Substitutions in a nanobody against a bacterial methyltransferase

Target, methylated-DNA--protein-cysteine methyltransferase: MPDYCLMPDTPAGPLLLQASSQALESVRFLRTFPLSEGESITQATHHPVLHQASEELLAYFAGKLTHFTTPLEPGGTAFQRQVWEALRQIPWGETRTYGEIAHQIGNPAASRAVGLANNRNRLPFFIPCHRVIGASGKLVGYAGGLDVKQALLSLEGIRIAL

Starting nanobody, numbered sequentially along the chain: EVQLVESGGGLVQPGGSLRLSCAASDYPIIFFKMGWYRQAPGKGREFVAAIGSFGSTNYADSVKGRFTISRDNSKNTVYLQMNSLRAEDTAVYYCAAKHYGEKEYGYWGQGTQVTVSS

Predicted complex (target, then binder):
């Protein structure tokens, strides 16, 4: 049974975290994907994974954390997991293009499919999909909004044109 | 560390208006809750207004309906539009910032003087 933590007030807007007893399973941008009519959330009270995830996010947003240690379980298709694993390898303060990720996973023709998998990342921040940019050096898309993506890159010391 | 510099203060007659600016550098303000405080001579520092990253606002009762806080994250700047000014609004106005999750504001500008006098 999944447990939830609402972070109602963050630099990325309200965030909804979901975890099993073992691992973080999703982070949802409520600014862009609000709760549906009839959707209700029961806040977990004593959940070590959700506590670790929320503390690490606050530290990351404060510029005090560059590497997450929260256990992750994003699920997804085999292709999505391959892409997301490649994203996890991008160090703080670095970027990759969609083509570079496609090459890294052994499918250099798959840049568009990599872009879709990047956009469908269930664990933003923890799997750093914001660190993937277009070949021109421009921002293409982000589930939390391009304003948030640009801010995360700026936090990491990366300068990107709007 | 974020640096905050206020501007836009001055002398104004009662009923007048001023617009304060707080220019931030060295850190993106989207990662902060931002606020304005003021301090009149011989008094403690008093809350005026606060604004979250996406525009949620909170105001002291004494300024509601007269003052408007806003932010432009792309320009790394916070504003305070002050209308219908009164003599009791005379103070040094400070821009302040805190990270999400922190109870206290930890970053402050040096202030800008606002004087409301006929």
């Amino acid at each position: 049974m999944p447990d939830y933590c609402l972070m109602p007030d963050t630099p990325a807007g309200p965030l909804l975290l979901q975890a099993s007893s073992q691992a973080l399973e999703s982070v949802r941008f409520l600014r862009t994907f609000p709760l549906s009519e009839g959707e209700s959330i029961t806040q977990a009270t004593h959940h070590p994974v959700l506590h670790q995830a929320s503390e690490e996010l606050l530290a990351y947003f404060a510029g005090k954390l560059t590497h997450f240690t929260t256990p992750l379980e994003p699920g997804g298709t085999a292709f999505q997991r391959q892409v997301w694993e490649a994203l996890r390898q991008i160090p703080w303060g670095e970027t990759r293009t969609y083509g570079e990720i496609a090459h890294q996973i052994g499918n250099p023709a798959a840049s568009r499919a990599v872009g879709l998998a990047n956009n469908r990342n269930r664990l933003p921040f923890f799997i750093p999909c914001h660190r993937v940019i277009g070949a021109s050096g421009k921002l293409v898309g982000y589930a939390g909004g391009l304003d948030v993506k640009q801010a995360l890159l700026s936090l990491e010391g990366i300068r990107i044109a709007l | 560390e974020v640096q905050l510099v206020e501007s836009g203060g001055g002398l104004v007659q009662p009923g007048g208006s001023l617009r304060l600016s707080c220019a931030a550098s060295d850190y993106p303000i989207i990662f902060f809750k931002m606020g304005w405080y003021r301090q009149a001579p011989g008094k403690g520092r008093e809350f005026v207004a606060a604004i979250g990253s996406f525009g949620s606002t909170n105001y002291a009762d004494s300024v509601k309906g007269r003052f408007t806080i806003s932010r432009d994250n792309s320009k790394n700047t916070v504003y305070l539009q002050m209308n219908s000014l009164r003599a009791e609004d005379t103070a040094v106005y400070y821009c302040a910032a805190k990270h999400y999750g922190e109870k206290e504001y930890g970053y402050w500008g040096q202030g800008t003087q606002v004087t409301v006098s006929s």

All structures and binding outcomes here are computed, not measured.

Round 1. If I30L/Y100L is engineered into the binder, the target is predicted to find it a looser partner. In CDR1, residue 30 shifts from target Ala151 to Pro11. In CDR3, Leu100 keeps the tyrosine's contacts with target Thr10 and Pro11 but misses Asp9. Binder Lys33 also loses its salt bridge to Asp9, a loss that new CDR2 hydrogen bonds may not repay. The starting design remains the incumbent.

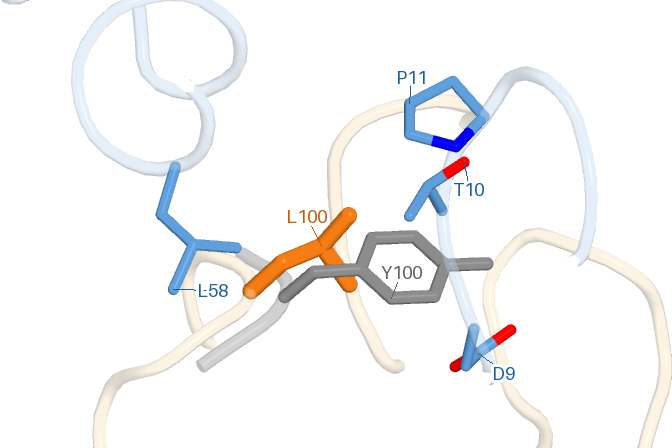
Y100L near target Asp9, Thr10 and Pro11, with the old side chain gray, the new one orange and target residues blue. Each close-up shows one of several predicted models, with close polar atoms joined by dashes; the text goes by what most predictions agree on, which may be fewer bonds.

Round 2. In the event of K33R/Y100D, predicted affinity drops sharply, and the binder cannot be placed reliably. Arginine preserves the charge at 33, but aspartate replaces a ring lying against target Asp9, Thr10 and Pro11. Repulsion from Asp9 is a plausible cause.

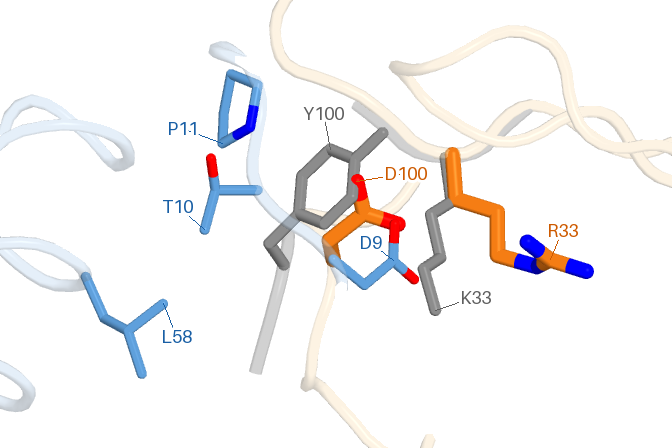
Y100D and K33R laid onto the earlier pose, near target Asp9, Thr10 and Pro11.

Round 3. For binding, Y27M/G52R/F54Y/H99T is computed to be beneficial. In CDR2, Arg52 adds a salt bridge to target Asp9 where glycine made no steady contact. Tyr54 keeps the ring's contacts with target Pro11, Ala12, Gly13 and Arg31, and adds hydrogen bonds to Arg31 and the Pro11 backbone. Thr99 meets target Ala62 as histidine did, while Met27 gives up the tyrosine's hydrogen bonds to the backbone of target Phe61, Ala62 and Gly63. The CDR2 gains may explain the result, though neither is isolated. This becomes the incumbent.

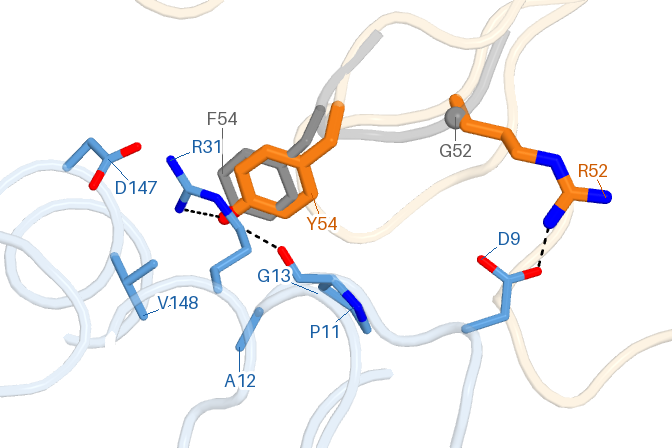
F54Y and G52R near target Asp9, Pro11, Ala12, Gly13 and Arg31.

Round 4. With M27Y/K33I/R52N/T99P, the target is expected to find the binder a looser partner. Tyr27 regains backbone hydrogen bonds to target Phe61 and Gly63, but Pro99 leaves target Ala62. Both salt bridges to target Asp9 disappear: Ile33 only grazes it, and Asn52 offers a neutral hydrogen bond. Leaving that carboxylate without a positive partner may be the main cost.

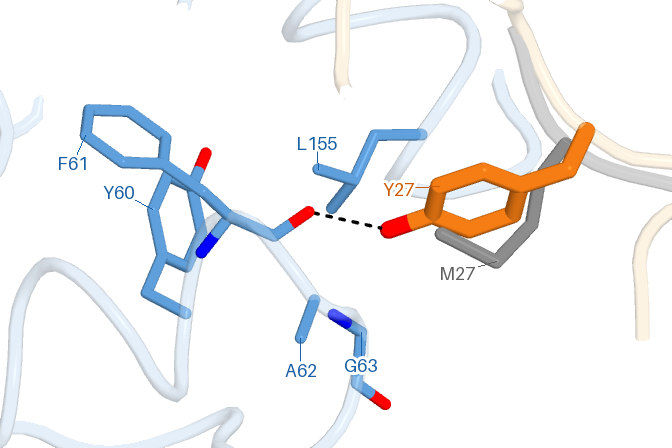
M27Y near target Phe61, Ala62, Gly63 and Leu155.

Round 5. With I30L alone, predicted affinity increases. Leucine keeps the contact with target Ala151 and also reaches Val148, although binder Tyr54 loses its hydrogen bond to the Pro11 backbone. Branching farther from the main chain probably suits this nonpolar helical surface. The loss in round 1 may therefore reflect Y100L or the different background. I30L joins the incumbent.

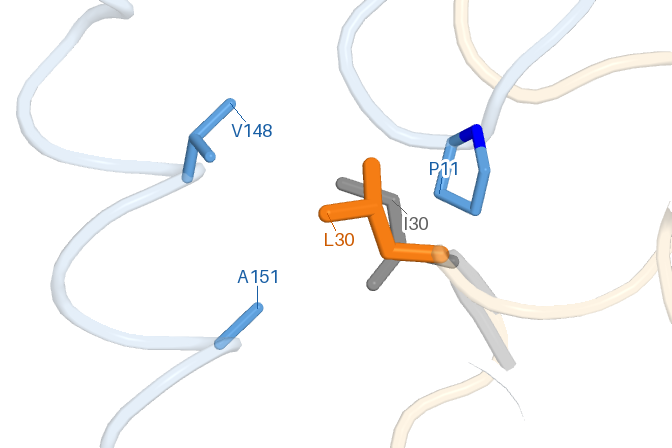
I30L near target Pro11, Val148 and Ala151.

Round 6. For binding, F31W/K33R/R52K/Y54I is predicted to be harmful, and the binder docks differently. Binder Phe31 sits among target Pro11, Phe61, Ala151, Leu152 and Leu155, whereas Trp31 lands by target Cys5, Gln43, Ala44 and Leu50. Arg33 bridges to target Asp9, but Lys52 merely touches it, and Ile54 trades target Ala12, Gly13 and Arg31 for Thr10. Tryptophan may be too bulky for the original site, though any of these changes could drive the move.

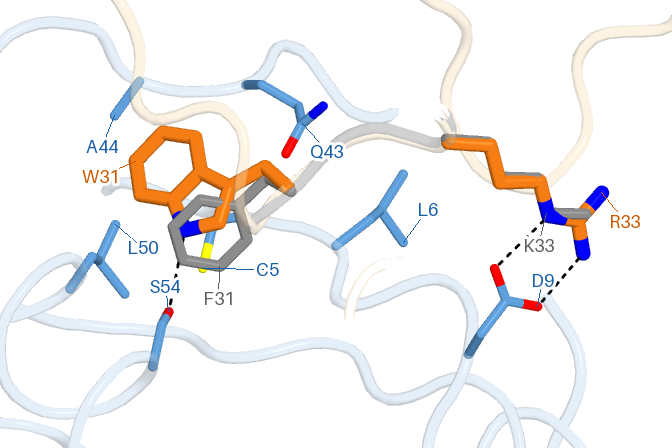
F31W and K33R, with the old binder laid onto the new pose, near target Cys5, Asp9, Gln43, Ala44 and Leu50.

Round 7. If M27I/K33V is introduced, the modelled partnership becomes far looser. Ile27 loses methionine's light touch on the target, and Val33 gives up the salt bridge to target Asp9. Binder Pro28 and Leu30 also lose target Leu155 and Val148, respectively, which suggests that CDR1 sits less snugly.

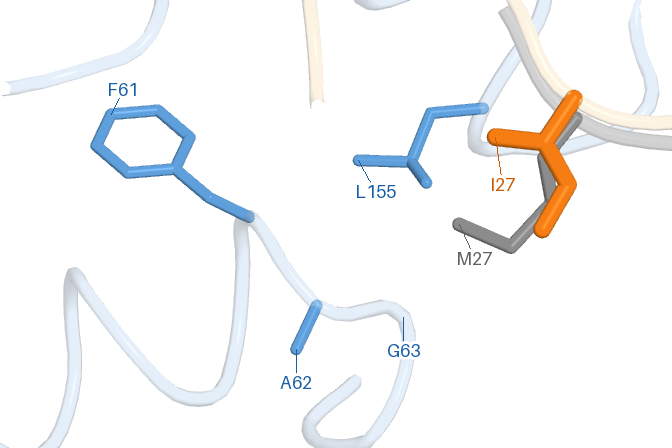
M27I near target Phe61, Ala62, Gly63 and Leu155.

Round 8. In the event of L30G/R52K, computed affinity falls steeply, with no dependable binding geometry. Glycine removes the side chain covering target Val148 and Ala151 and may make CDR1 floppier. Lysine stays positive but lacks the forked guanidinium group with which arginine can grip target Asp9.

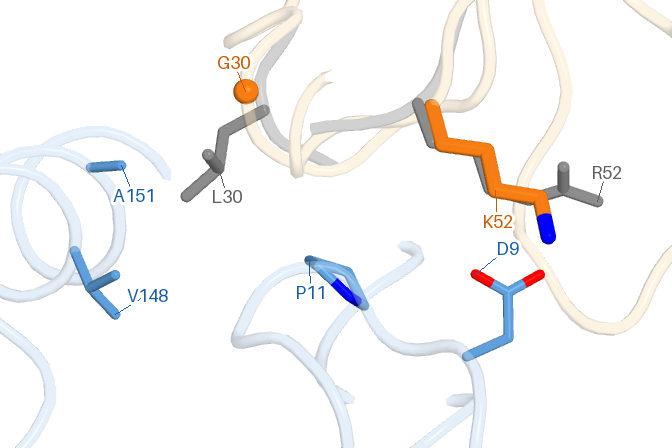
L30G and R52K laid onto the earlier pose, near target Asp9, Val148 and Ala151.

Round 9. For binding, P28S/F31E/T99I/Y100D is predicted to be very harmful, leaving the binder's position uncertain. Ser28 replaces a rigid proline resting against target Ala151, Ser154 and Leu155, and Ile99 changes the residue facing target Ala62. The acids are likelier culprits, since Glu31 would bury a charge in a hydrophobic site and Asp100 would face target Asp9.

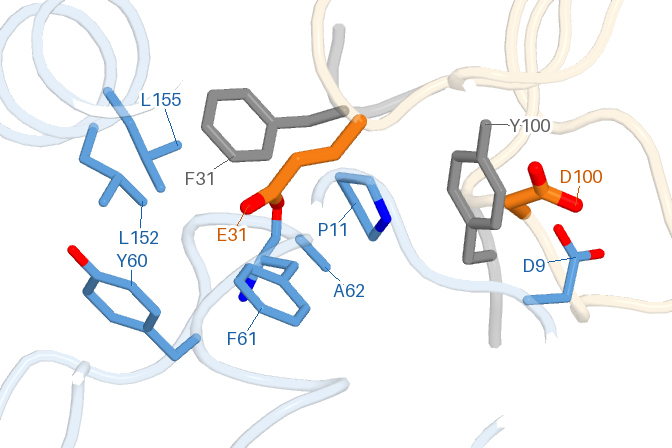
F31E and Y100D laid onto the earlier pose, near target Asp9, Pro11, Phe61, Leu152 and Leu155.

Round 10. Given S53D/Y54F, the target is expected to find a much looser partner, and no trustworthy complex emerges. Binder Ser53 hydrogen-bonds to the backbone of target Pro11. Aspartate cannot donate such a bond through its side chain and brings negative charge near target Asp9. Phe54 removes the tyrosine hydroxyl, and the two effects cannot be separated.

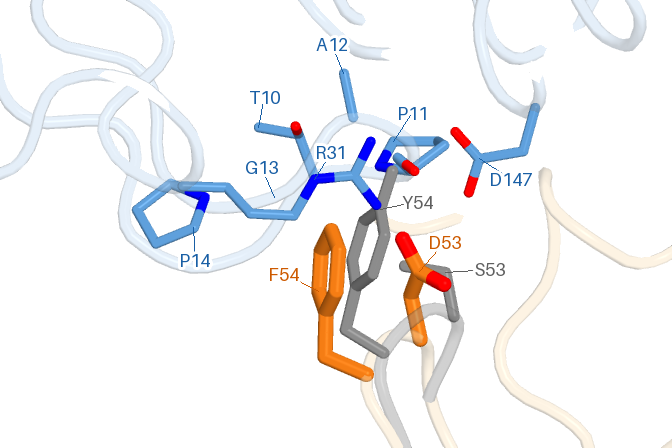
Y54F and S53D near target Thr10, Pro11, Ala12, Gly13 and Arg31.

Round 11. With L30N/Y54G, predicted affinity decreases greatly, and the docking is unresolved. Asparagine puts a polar amide against target Val148 and Ala151, while glycine removes the ring covering target Ala12, Gly13 and Arg31. Two areas of packing probably suffer at once.

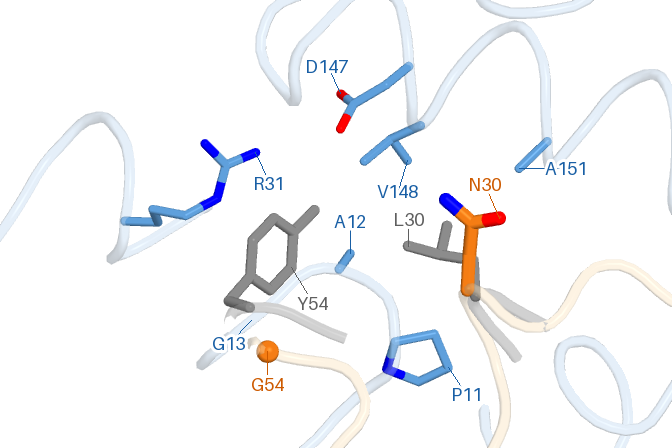
Y54G and L30N laid onto the earlier pose, near target Ala12, Gly13, Arg31, Val148 and Ala151.

Round 12. For binding, Y100F/G101S is computed to be highly damaging, with no credible placement. Binder Tyr100 lies along target Asp9, Thr10 and Pro11, and Gly101 only brushes target Leu58. The substitutions remove a hydroxyl and add a small side chain, and these contacts do not explain so large a loss.

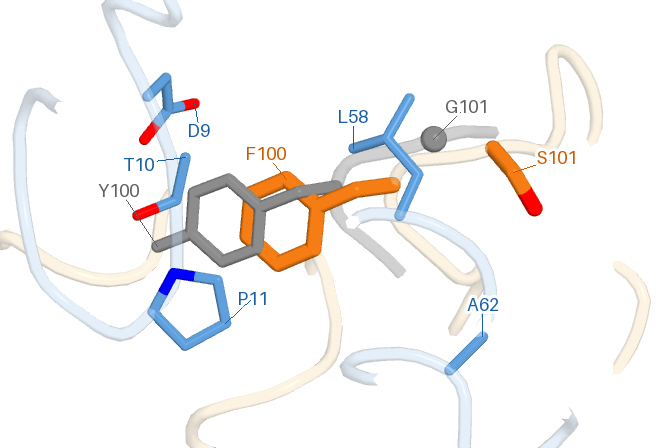
Y100F and G101S near target Asp9, Thr10, Pro11 and Leu58.

Round 13. If M27Y/Y54F is built in, the predicted hold on the target is far looser. Tyr27 hydrogen-bonds to the backbone of target Phe61 and Gly63, and Phe54 retains target Ala12, Gly13 and Arg31. Binder Ser53 loses its hydrogen bond to target Pro11, but that seems too little to account for the drop.

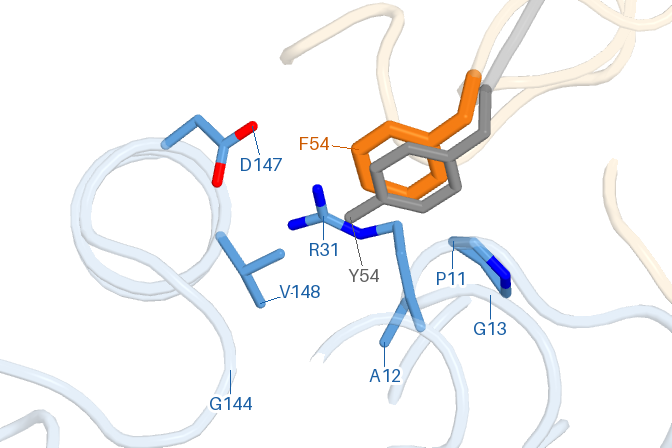
Y54F near target Pro11, Ala12, Gly13, Arg31 and Asp147.

Round 14. In the event of K33V/T57A, affinity is predicted to increase. Val33 gives up the salt bridge to target Asp9, and position 57 in CDR2 makes no steady contact before or after. Binder Ser53 loses its hydrogen bond to target Pro11, but Tyr54 gains contacts with target Pro11 and Val148 and a hydrogen bond to Asp147. The benefit appears indirect, with Arg52 still serving Asp9. Since K33V also featured in round 7, either M27I did the damage there or T57A compensates here. Both substitutions enter the incumbent.

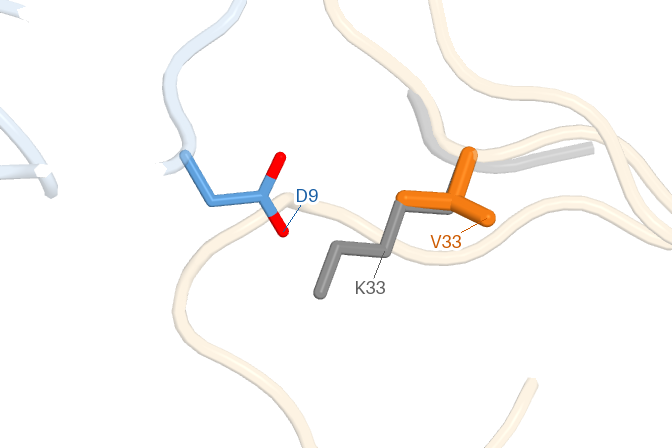
K33V near target Asp9.

Round 15. For binding, Y105F is predicted to be inconsequential. Neither ring at this CDR3 position steadily touches the target, which probably explains the tolerance, although binder Tyr54 loses its contact with target Val148. The incumbent stands.

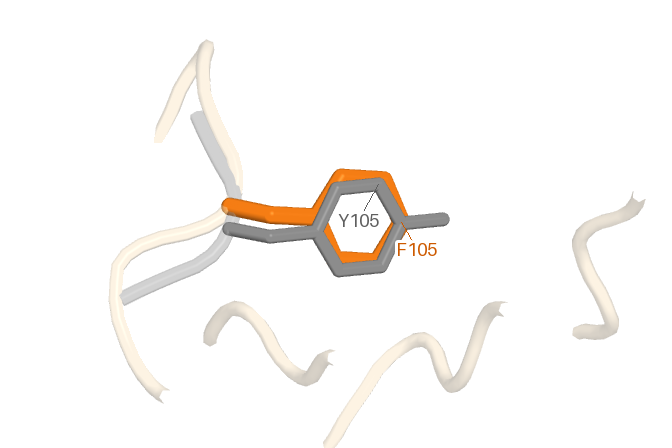
Y105F, with no target residue close enough to be drawn.

Round 16. With P28A/Y54F, the target is expected to find a far looser partner, and no reliable complex forms in the model. Alanine replaces the proline against target Ala151 and Ser154, and phenylalanine cannot make the hydroxyl's hydrogen bond to target Asp147. Every variant carrying Y54F fares badly, which suggests that the hydroxyl matters, but it is never removed alone.

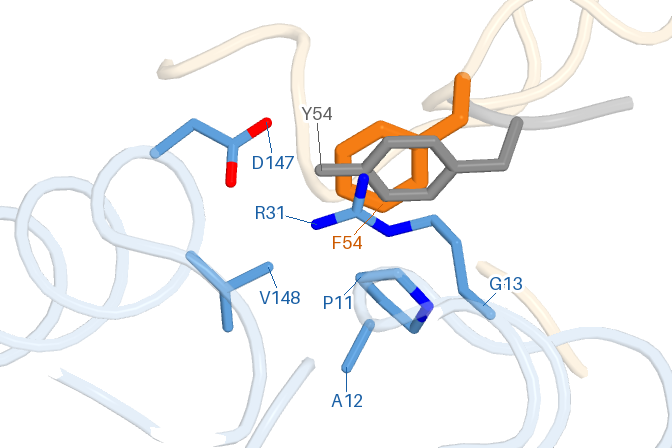
Y54F near target Pro11, Arg31, Asp147 and Val148.

Round 17. In the event of G101R, predicted affinity stays about the same. Arginine lies against target Leu58 and Ala59, where glycine only skimmed Leu58, and binder Ser53 gains contact with target Pro11. Any gain may be offset by the cost of ordering a long side chain. The substitution is not kept.

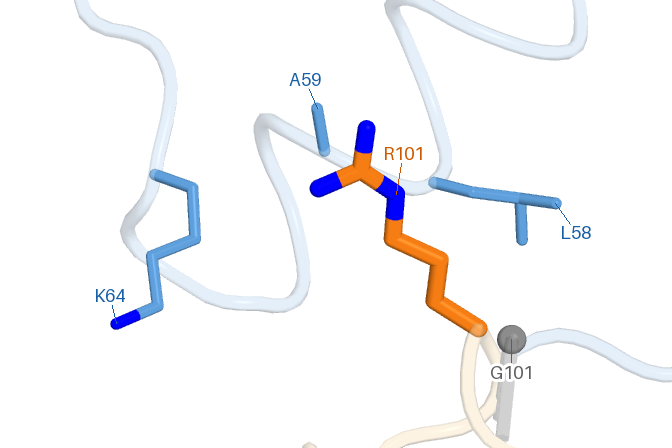
G101R near target Leu58, Ala59 and Lys64.

Round 18. For binding, N58D is computed to make little difference. Neither residue at this CDR2 position makes steady contact, so the new charge probably lies too far from the target to matter. The incumbent stands.

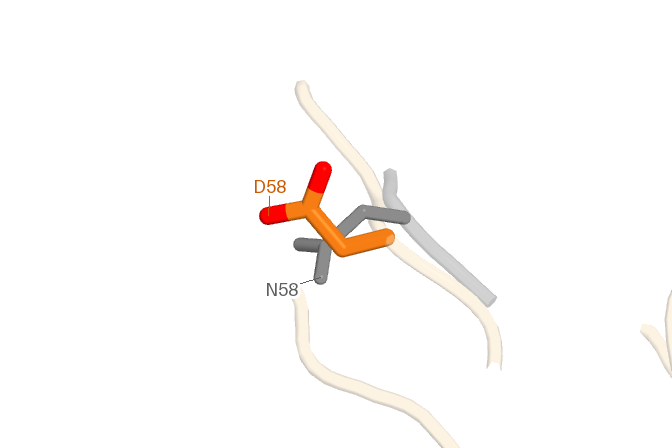
N58D, with no target residue close enough to be drawn.

The best design is the round 14 incumbent, Y27M/I30L/K33V/G52R/F54Y/T57A/H99T. It is predicted to bind far better than the start, with a confidently modelled interface.

Final sequence: EVQLVESGGGLVQPGGSLRLSCAASDMPILFFVMGWYRQAPGKGREFVAAIRSYGSANYADSVKGRFTISRDNSKNTVYLQMNSLRAEDTAVYYCAAKTYGEKEYGYWGQGTQVTVSS

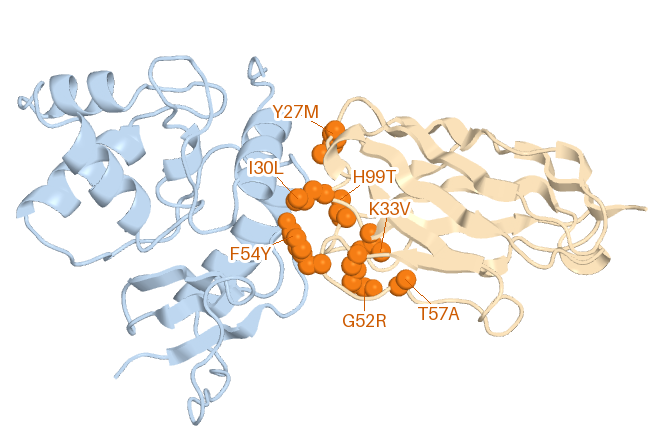
The final complex, with the target pale blue, the binder pale orange and side chains that differ from the start as orange spheres.

The predictions favor a nonpolar CDR1 against the target's helices: Pro28 at target Ala151 and Ser154, Leu30 at Pro11, Val148 and Ala151, and Phe31 among Pro11, Phe61, Ala151, Leu152 and Leu155. At the target loop from Asp9 to Gly13, they favor binder Arg52 for a salt bridge to Asp9, with a tyrosine on either side of the loop. Binder Tyr54 also reaches target Arg31 and Val148 and hydrogen-bonds to Asp147, while Tyr100 covers Asp9 to Pro11. Binder Thr99 adds a contact with target Ala62. A second positive charge at binder position 33 appears dispensable, and positions 58, 101 and 105 tolerate the single substitutions tried.

The predictions disfavor acids at binder positions 31, 53 and 100, glycine or asparagine at 30, tryptophan at 31, and replacement of Pro28, Arg52, Tyr54 or Tyr100. These warnings come from combined substitutions, so each is an inference about the individual position.